The surface covered by this nanobody was an exposed stretch of β-strand and the helices around it, on a NadR/Ttd14 AAA domain-containing protein from Myrnavirus. No experimental measurements were used, so every structure and binding effect described here is a computational prediction.

Target sequence: MTLVKVALTGTHGVGKTFIVDNVAALALNEGWQVNIVYSPTRRVKKLGAAYGMKNNMDGDWHFQWHVMSQTQLRAWEAEEYLTEFSSAPDAPKLIIGDRCLWDPCAYTADLLHRIAATSIASADAHRRKNLLEDVYRLGHLTASTDTFWDRVFFKPHHPDHLTPDPDRLDDRDYQLAVEKRFEEILEGRDVGRLDIDRNVAVDELWKWISDQAS

Starting nanobody sequence: QVQLQESGGGLVQAGSSLRLACAATGSGYIITVMGWYRQAPGKQRGMVAIILDSGDANYADSVKGRFTISRDNAKNTVYLQMNSLKPEDTATYYCHAVAYDPNLPVNLVTAYWGQGTQVTVSS

In silico complex, binder last:
């Protein structure tokens, strides 16, 4: 039985979901069973709102902590389901993550970078910053020691998406700031680097995955 | 369960155009990818074009520039506009969808297929 486990990591807007969905479709056509591990962000936002937790882009430490915890659990559940409850136990199996633990680490690092750039002196602001630092350290340690994924792939931004536009420039600036945090935390790590062209990245990733079955 | 119904196939002369349509029905699933595959006699089923719910599309090299895929998310319908048809485009064309049940704790994706519609391009 072949089981391949890969995750895509990188800033928002770089085409990770496009790559994940296309590779999943290719694998399904070749007779693979596929489980996609999507980010828990939407679920954490929904439940957090119902129970009074802030769930916006303000970077609440509480939100990041839940995202980190649920990201690993969902990955484990994906393997359990494919290996213990599969309807085709002899088929090759793919687990593909649209984000991994490095993603909430990078977004938390960006929040800390932004806090460091401001002069906030209130006791509440210091507690928030300290809690974000604790969440970052725990997430980074967990990601650094995690052996779940056979390979993690970083998807860099595409430079042709830097079209001048007031709203899109603000989105681009945020995208690039977060990408800088990814580059910093992944430096020196054994992480694959996908092509900037998402169509080429699909072919690269599928070739790597299918080579593991042969 | 997701069910797929194709329409629009037929017999045409080379250089002509055809438009295929495929409607997806069913509840309780999220459809992430729709598209078209084709199979000529004695050959393996191959991807022609797929499209995400975002409208992002991917094409086989053999049809780039001639075929255009589009998607109406409100109707869960995918279309394939086939221009400049060649005899080598002759095949059974299958509608394809990838979907998962959002109520499960995991995102086990499943491929769904239509019954196929014949496209025949005569010289």
């Amino acid at each position: 039985m072949t089981l391949v486990k890969v995750a895509l990591t990188g800033t928002h807007g770089v085409g990770k979901t496009f790559i994940v969905d296309n590779v999943a479709a290719l694998a399904l056509n070749e007779g693979w069973q596929v489980n996609i591990v999507y980010s828990p962000t939407r679920r954490v936002k929904k439940l957090g709102a119902a129970y009074g937790m802030k769930n916006n882009m303000d970077g609440d430490w509480h939100f990041q902590w839940h995202v980190m915890s649920q990201t690993q659990l969902r990955a484990w559940e994906a393997e359990e389901y494919l290996t213990e409850f599969s309807s085709a136990p002899d088929a090759p199996k793919l687990i593909i993550g649209d984000r991994c633990l490095w993603d909430p680490c990078a977004y938390t690092a960006d929040l800390l970078h932004r806090i460091a750039a401001t002069s906030i002196a209130s006791a509440d602001a210091h507690r928030r910053k300290n809690l974000l630092e604790d969440v970052y350290r725990l997430g980074h340690l967990t990601a650094s020691t995690d052996t779940f994924w056979d390979r993690v792939f970083f998807k860099p931004h595409h430079p042709d998406h830097l079209t001048p536009d007031p709203d899109r420039l603000d989105d681009r600036d945020y995208q690039l700031a977060v990408e800088k945090r990814f580059e910093e935390i992944l430096e020196g790590r054994d992480v694959g680097r996908l092509d900037i062209d998402r169509n080429v990245a699909v072919d690269e990733l599928w070739k790597w995955i299918s080579d593991q079955a042969s | 369960q997701v069910q797929l119904q194709e329409s629009g196939g037929g017999l045409v002369q080379a250089g002509s155009s055809l438009r295929l349509a495929c409607a997806a029905t069913g509840s309780g699933y999220i459809i992430t990818v729709m598209g078209w595959y084709r199979q000529a006699p004695g050959k393996q089923r191959g991807m022609v074009a797929i499209i995400l719910d975002s409208g992002d599309a991917n094409y086989a090299d053999s049809v780039k520039g001639r075929f255009t895929i589009s998607r109406d998310n409100a109707k869960n319908t995918v279309y394939l506009q086939m221009n400049s048809l060649k005899p080598e485009d002759t095949a059974t064309y299958y509608c394809h969808a990838v979907a998962y049940d959002p109520n499960l704790p995991v995102n086990l994706v499943t491929a769904y297929w239509g019954q196929g519609t014949q496209v025949t391009v005569s010289s």

Residues are numbered sequentially along each chain, not by an antibody scheme. In the starting model, the nanobody's CDR3 ran along the target strand at Val34, Asn35 and Ile36 and reached the helix bearing Tyr81. CDR2 lay near the target's Phe18, Asn22 and Arg198, while the helix carrying Asn22 continued under CDR3 through Ala25 and Leu28. Each variant was made from the best design so far, the working design, and compared with it. All substitutions were in the nanobody.

Val106→Gln changed a CDR3 residue that rested against the target's Asn35, Glu77, Ala78 and Tyr81. Predicted affinity fell, and the starting design stayed in place. The variant could not be positioned reliably, so its contacts are unknown. A compact nonpolar side chain may suit the Ala78 and Tyr81 surface better than a longer amide that needs hydrogen-bonding partners.

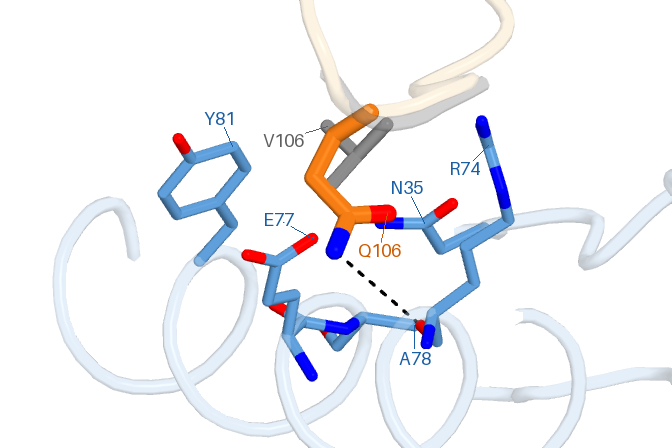
Val106→Gln beside target Asn35, Glu77, Ala78 and Tyr81, with the old side chain in gray, the new one in orange and target residues in blue. In every panel, a dashed line is a polar contact in that particular model; the text goes by what most predictions agree on, which may be fewer bonds.

Leu52→Phe altered CDR2 where the leucine met the target's Phe18 and Asp21. This variant was predicted to bind much worse and was dropped. No dependable model of the complex emerged. Although both side chains are hydrophobic, a rigid ring may not fit where the smaller leucine did.

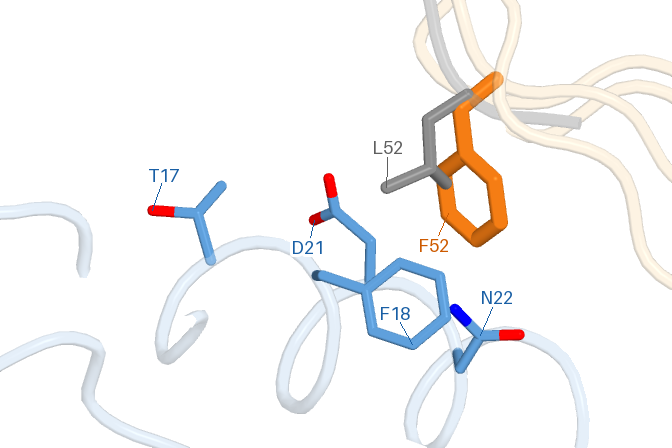
Leu52→Phe near target Thr17, Phe18, Asp21 and Asn22.

Asn58→Thr replaced a CDR2 side chain that hydrogen-bonded to the target's Asn22. Predicted affinity was essentially unchanged, and Asn58 was retained. Threonine made the same hydrogen bond, suggesting that a hydroxyl could stand in for the amide. Over in CDR3, Asn107 gained a hydrogen bond to the backbone of target Ile36, without evident benefit.

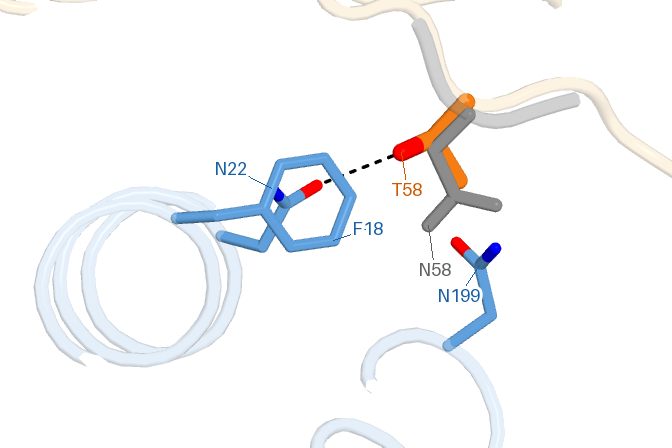
Asn58→Thr with target Phe18, Asn22 and Asn199.

Asn107→Arg fell within the CDR3 segment lying along the target strand. The asparagine touched Ile36 and Tyr38, and its backbone hydrogen-bonded to Asn35 and to the backbone of Ile36. Predicted affinity rose, and this became the working design. Arginine kept the Ile36 backbone bond and both packing contacts, but the bonds to Asn35 from this position and from nanobody Leu108 were lost. Framework Trp113 newly met target Asn29. The contacts do not readily explain the gain, though arginine's long stem may lie well across Ile36 and Tyr38 while its charged tip stays solvated.

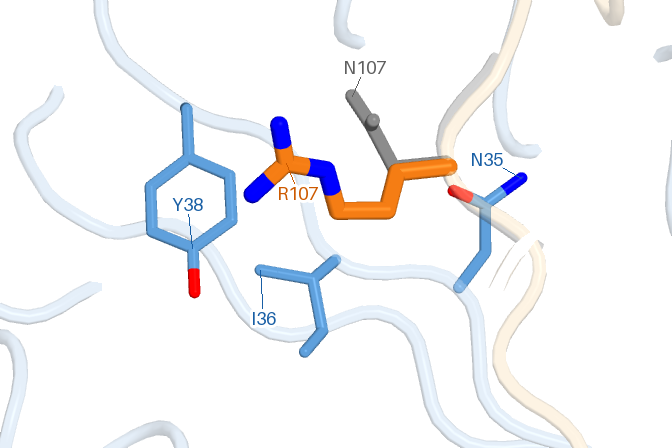
Asn107→Arg alongside target Asn35, Ile36 and Tyr38.

Arg107→Phe put an aromatic ring in place of that arginine and its contacts with Ile36 and Tyr38. The substitution was predicted to be very harmful, so arginine stayed. Yet phenylalanine touched the same residues and held the same backbone bond, and nanobody Leu108 even recovered its bond to Asn35. The cause is not apparent from these contacts; flexibility or a polar end may matter here more than hydrophobic area.

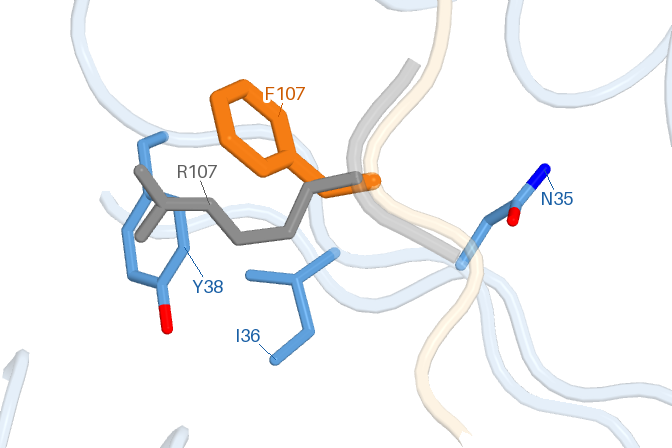
Arg107→Phe alongside target Asn35, Ile36 and Tyr38.

Val109→Ile added one carbon to a CDR3 side chain nestled among the target's Leu28, Val34 and Ile36, at a position whose backbone paired with that of Val34. Predicted affinity dropped sharply, and the variant was discarded. Its placement on the target was too uncertain to interpret. Such a cost for so conservative a change suggests a tight space, where extra bulk could push the paired backbones apart.

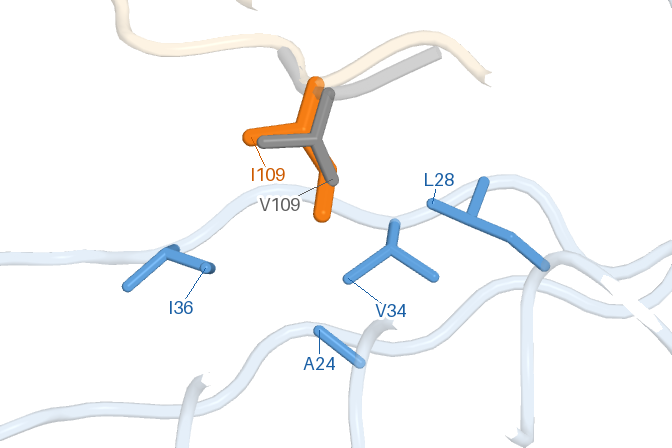
Val109→Ile among target Ala24, Leu28, Val34 and Ile36.

Ala111→Thr enlarged a CDR3 residue whose methyl group sat against the target's Leu28. It was predicted to bind far worse, and alanine was kept. The modelling did not settle on a trustworthy arrangement. Threonine's branch may have crowded the leucine, or its hydroxyl may have been poorly accommodated on a nonpolar surface.

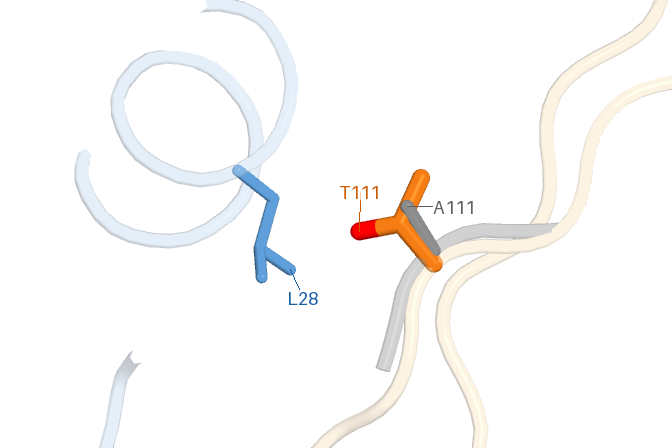
Ala111→Thr near target Leu28, with the variant overlaid on the earlier design's pose.

Leu108→Phe changed a CDR3 residue that, in the working design, only grazed the target's Val34, Asn35, Tyr81 and Leu82. Predicted affinity rose markedly, and the substitution was carried forward with Arg107. The ring made full contact with Gln33, Asn35, Tyr81 and Leu82, and the backbone hydrogen bond to Asn35 returned. Nanobody His96 also came against target Ala25. Phenylalanine probably filled a space between strand and helix that leucine had left partly empty, with Tyr81 and Leu82 offering aromatic and aliphatic partners.

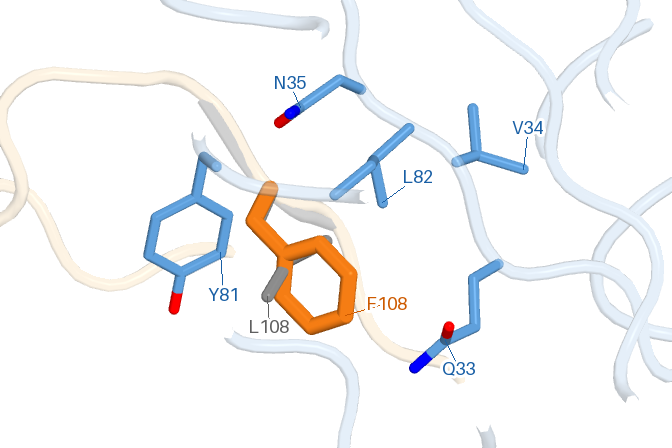
Leu108→Phe with target Gln33, Val34, Asn35, Tyr81 and Leu82.

Val109→Met tried a longer, unbranched side chain where valine contacted Leu28, Val34 and Ile36. The variant was predicted to bind worse and was not adopted. Methionine preserved the backbone pairing and still touched Val34 and Ile36, but lost Leu28. Elsewhere, a hydrogen bond from framework Arg45 to target Asn29 disappeared, as did packing between nanobody Asn58 and target Asn22. Flexibility may have let methionine adapt where isoleucine could not, without matching valine's fit between helix and strand.

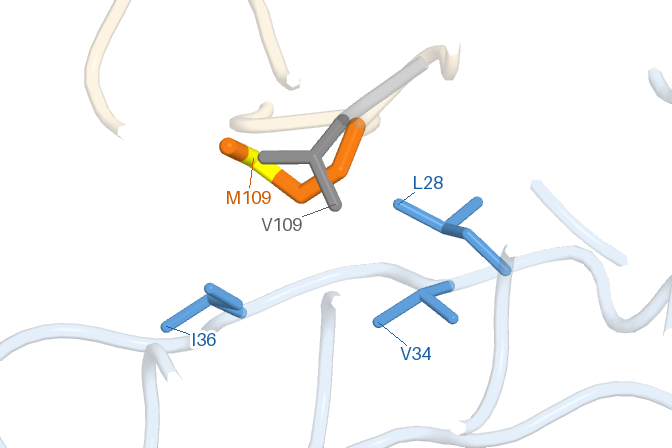
Val109→Met among target Leu28, Val34 and Ile36.

Thr110→Phe involved a CDR3 residue that just brushed the target's Leu28. A large fall in predicted affinity followed, leaving the working design as it was. The ring made no more contact than threonine had, while the nanobody's Arg45 lost its bond to Asn29, Asn58 its packing against Asn22, and His96 its contact with Ala25. These scattered losses suggest that the bulk disturbed how the nanobody sat, with no new target surface gained in return.

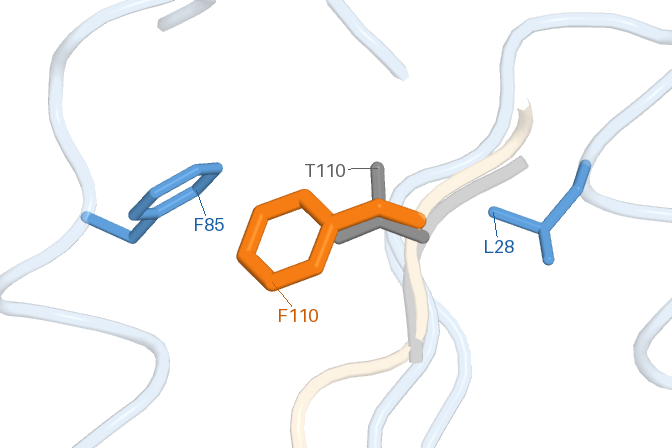
Thr110→Phe with target Leu28 and Phe85.

Arg107→Ser shortened the side chain lying over the target's Ile36 and Tyr38. This was predicted to be strongly harmful and was rejected. No reliable binding geometry was obtained. Serine is polar but probably too short to cover those residues. Taken with asparagine and phenylalanine, the result suggests that this position benefited from reach combined with a flexible, polar side chain.

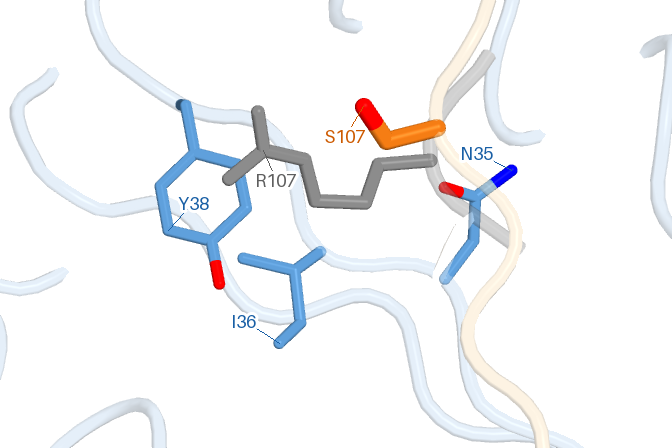
Arg107→Ser alongside target Asn35, Ile36 and Tyr38.

Asp56→Trp replaced a CDR2 residue that touched the target's Phe18 and formed a salt bridge with Arg198. Predicted affinity fell steeply, so aspartate remained. The variant's position on the target was unresolved. Tryptophan cannot form the salt bridge and is much larger, and either the lost charge or the added bulk could have been responsible.

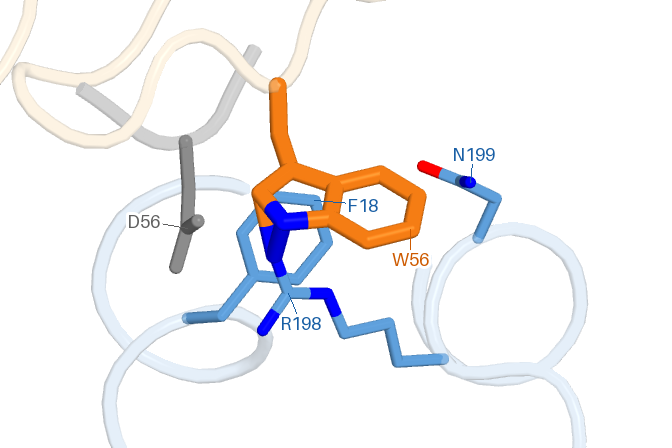
Asp56→Trp near target Phe18, Arg198 and Asn199.

Ala57→Tyr changed the neighboring CDR2 residue, which had only a glancing contact with the target's Phe18. The substitution was predicted to be harmless but offered no advantage, and it was not kept. Tyrosine likewise stayed at the fringe of Phe18, and probably pointed mostly away from the target. The nanobody's Arg45 bond to Asn29 and His96 contact with Ala25 were both lost, which cautions against blaming those losses alone for other variants' declines.

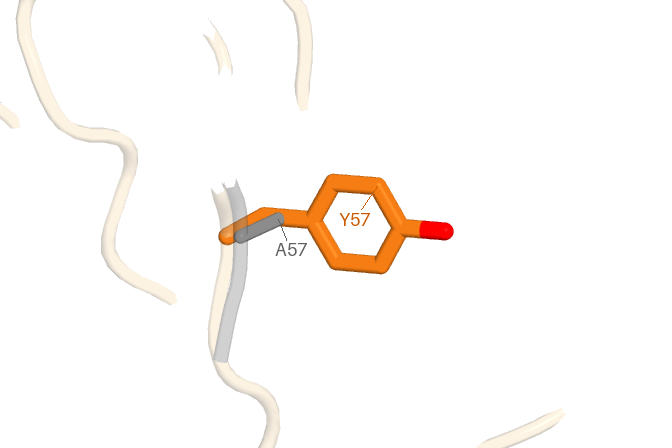
Ala57→Tyr, with no target residue close enough to be drawn.

Val109→Glu introduced a charge where valine sat among the target's Leu28, Val34 and Ile36. The variant was predicted to bind much worse and was set aside. It yielded no credible model of the complex. Burying a carboxylate among these hydrocarbons would cost its hydration with little compensation, and glutamate, like isoleucine and methionine, is larger than valine.

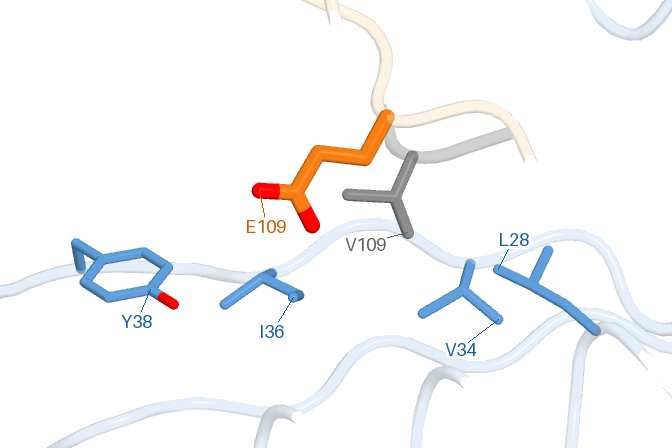
Val109→Glu among target Leu28, Val34, Ile36 and Tyr38, with the variant overlaid on the earlier design's pose.

Ile50→Thr changed a CDR2 side chain that leaned against the target's Asn22. It was predicted to be helpful and joined Arg107 and Phe108 in the working design. Threonine hydrogen-bonded to Asn22, taking over from nanobody Asn58, which lost its bond to that residue. Nanobody Asp56 also regained packing against Arg198. A small polar side chain plausibly suited the Asn22 amide better than a hydrocarbon that could cover it but not bond to it.

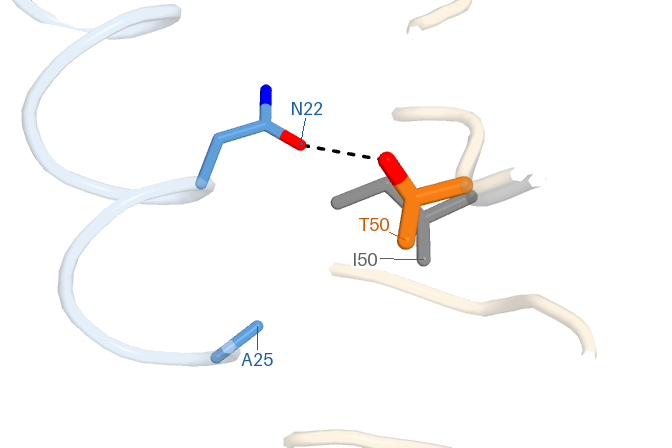
Ile50→Thr with target Asn22 and Ala25.

Asn58→Asp placed a negative charge on a residue that now rested against the target's Phe18. Predicted affinity fell, and asparagine was retained. Aspartate kept the Phe18 contact and added a hydrogen bond to Asn199, so the contacts alone do not account for the decline. Since neutral threonine had been tolerated in the earlier background, the charge may have been the problem, through desolvation or repulsion from the nanobody's own Asp56.

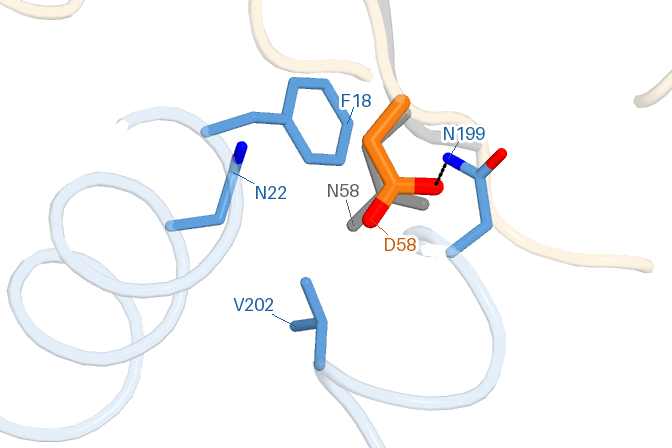
Asn58→Asp near target Phe18, Asn22, Asn199 and Val202.

The best design overall carried Ile50→Thr/Asn107→Arg/Leu108→Phe. It was predicted to bind far better than the starting nanobody, and its interface was modelled with confidence.

Final nanobody sequence: QVQLQESGGGLVQAGSSLRLACAATGSGYIITVMGWYRQAPGKQRGMVATILDSGDANYADSVKGRFTISRDNAKNTVYLQMNSLKPEDTATYYCHAVAYDPNLPVRFVTAYWGQGTQVTVSS

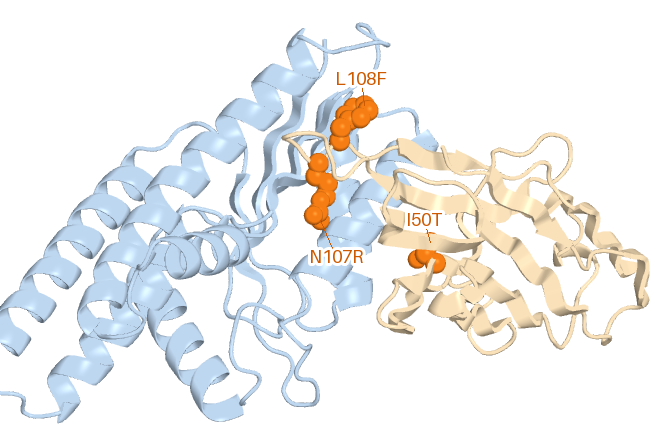
The whole final complex, with the target in pale blue, the nanobody in pale orange and the side chains that differ from the start as orange spheres.

For this target, the predictions favor a CDR3 that pairs its backbone with the exposed strand at Val34 and Ile36, with side chains matched closely to the surface on either side. Nanobody position 108 gave the largest predicted gain, with an aromatic ring reaching the target's Tyr81 and Leu82. Position 107 did best with long, flexible arginine across Ile36 and Tyr38. Small nonpolar side chains were preferred elsewhere in the loop: valine at 106 against Tyr81, valine at 109 among Leu28, Val34 and Ile36, and alanine at 111 against Leu28. In CDR2, the predictions favor threonine at 50 to hydrogen-bond with the target's Asn22, leucine at 52 against Phe18, aspartate at 56 opposite Arg198, and a neutral polar residue at 58.

They argue against enlarging positions 106, 109 or 111, placing a negative charge at 58 or 109, and shortening 107 to serine. Aromatic bulk was not a general remedy either: it was predicted to be very harmful at 52, 56, 107 and 110, made no difference at 57, and helped only at 108, where there appeared to be a space for it to fill.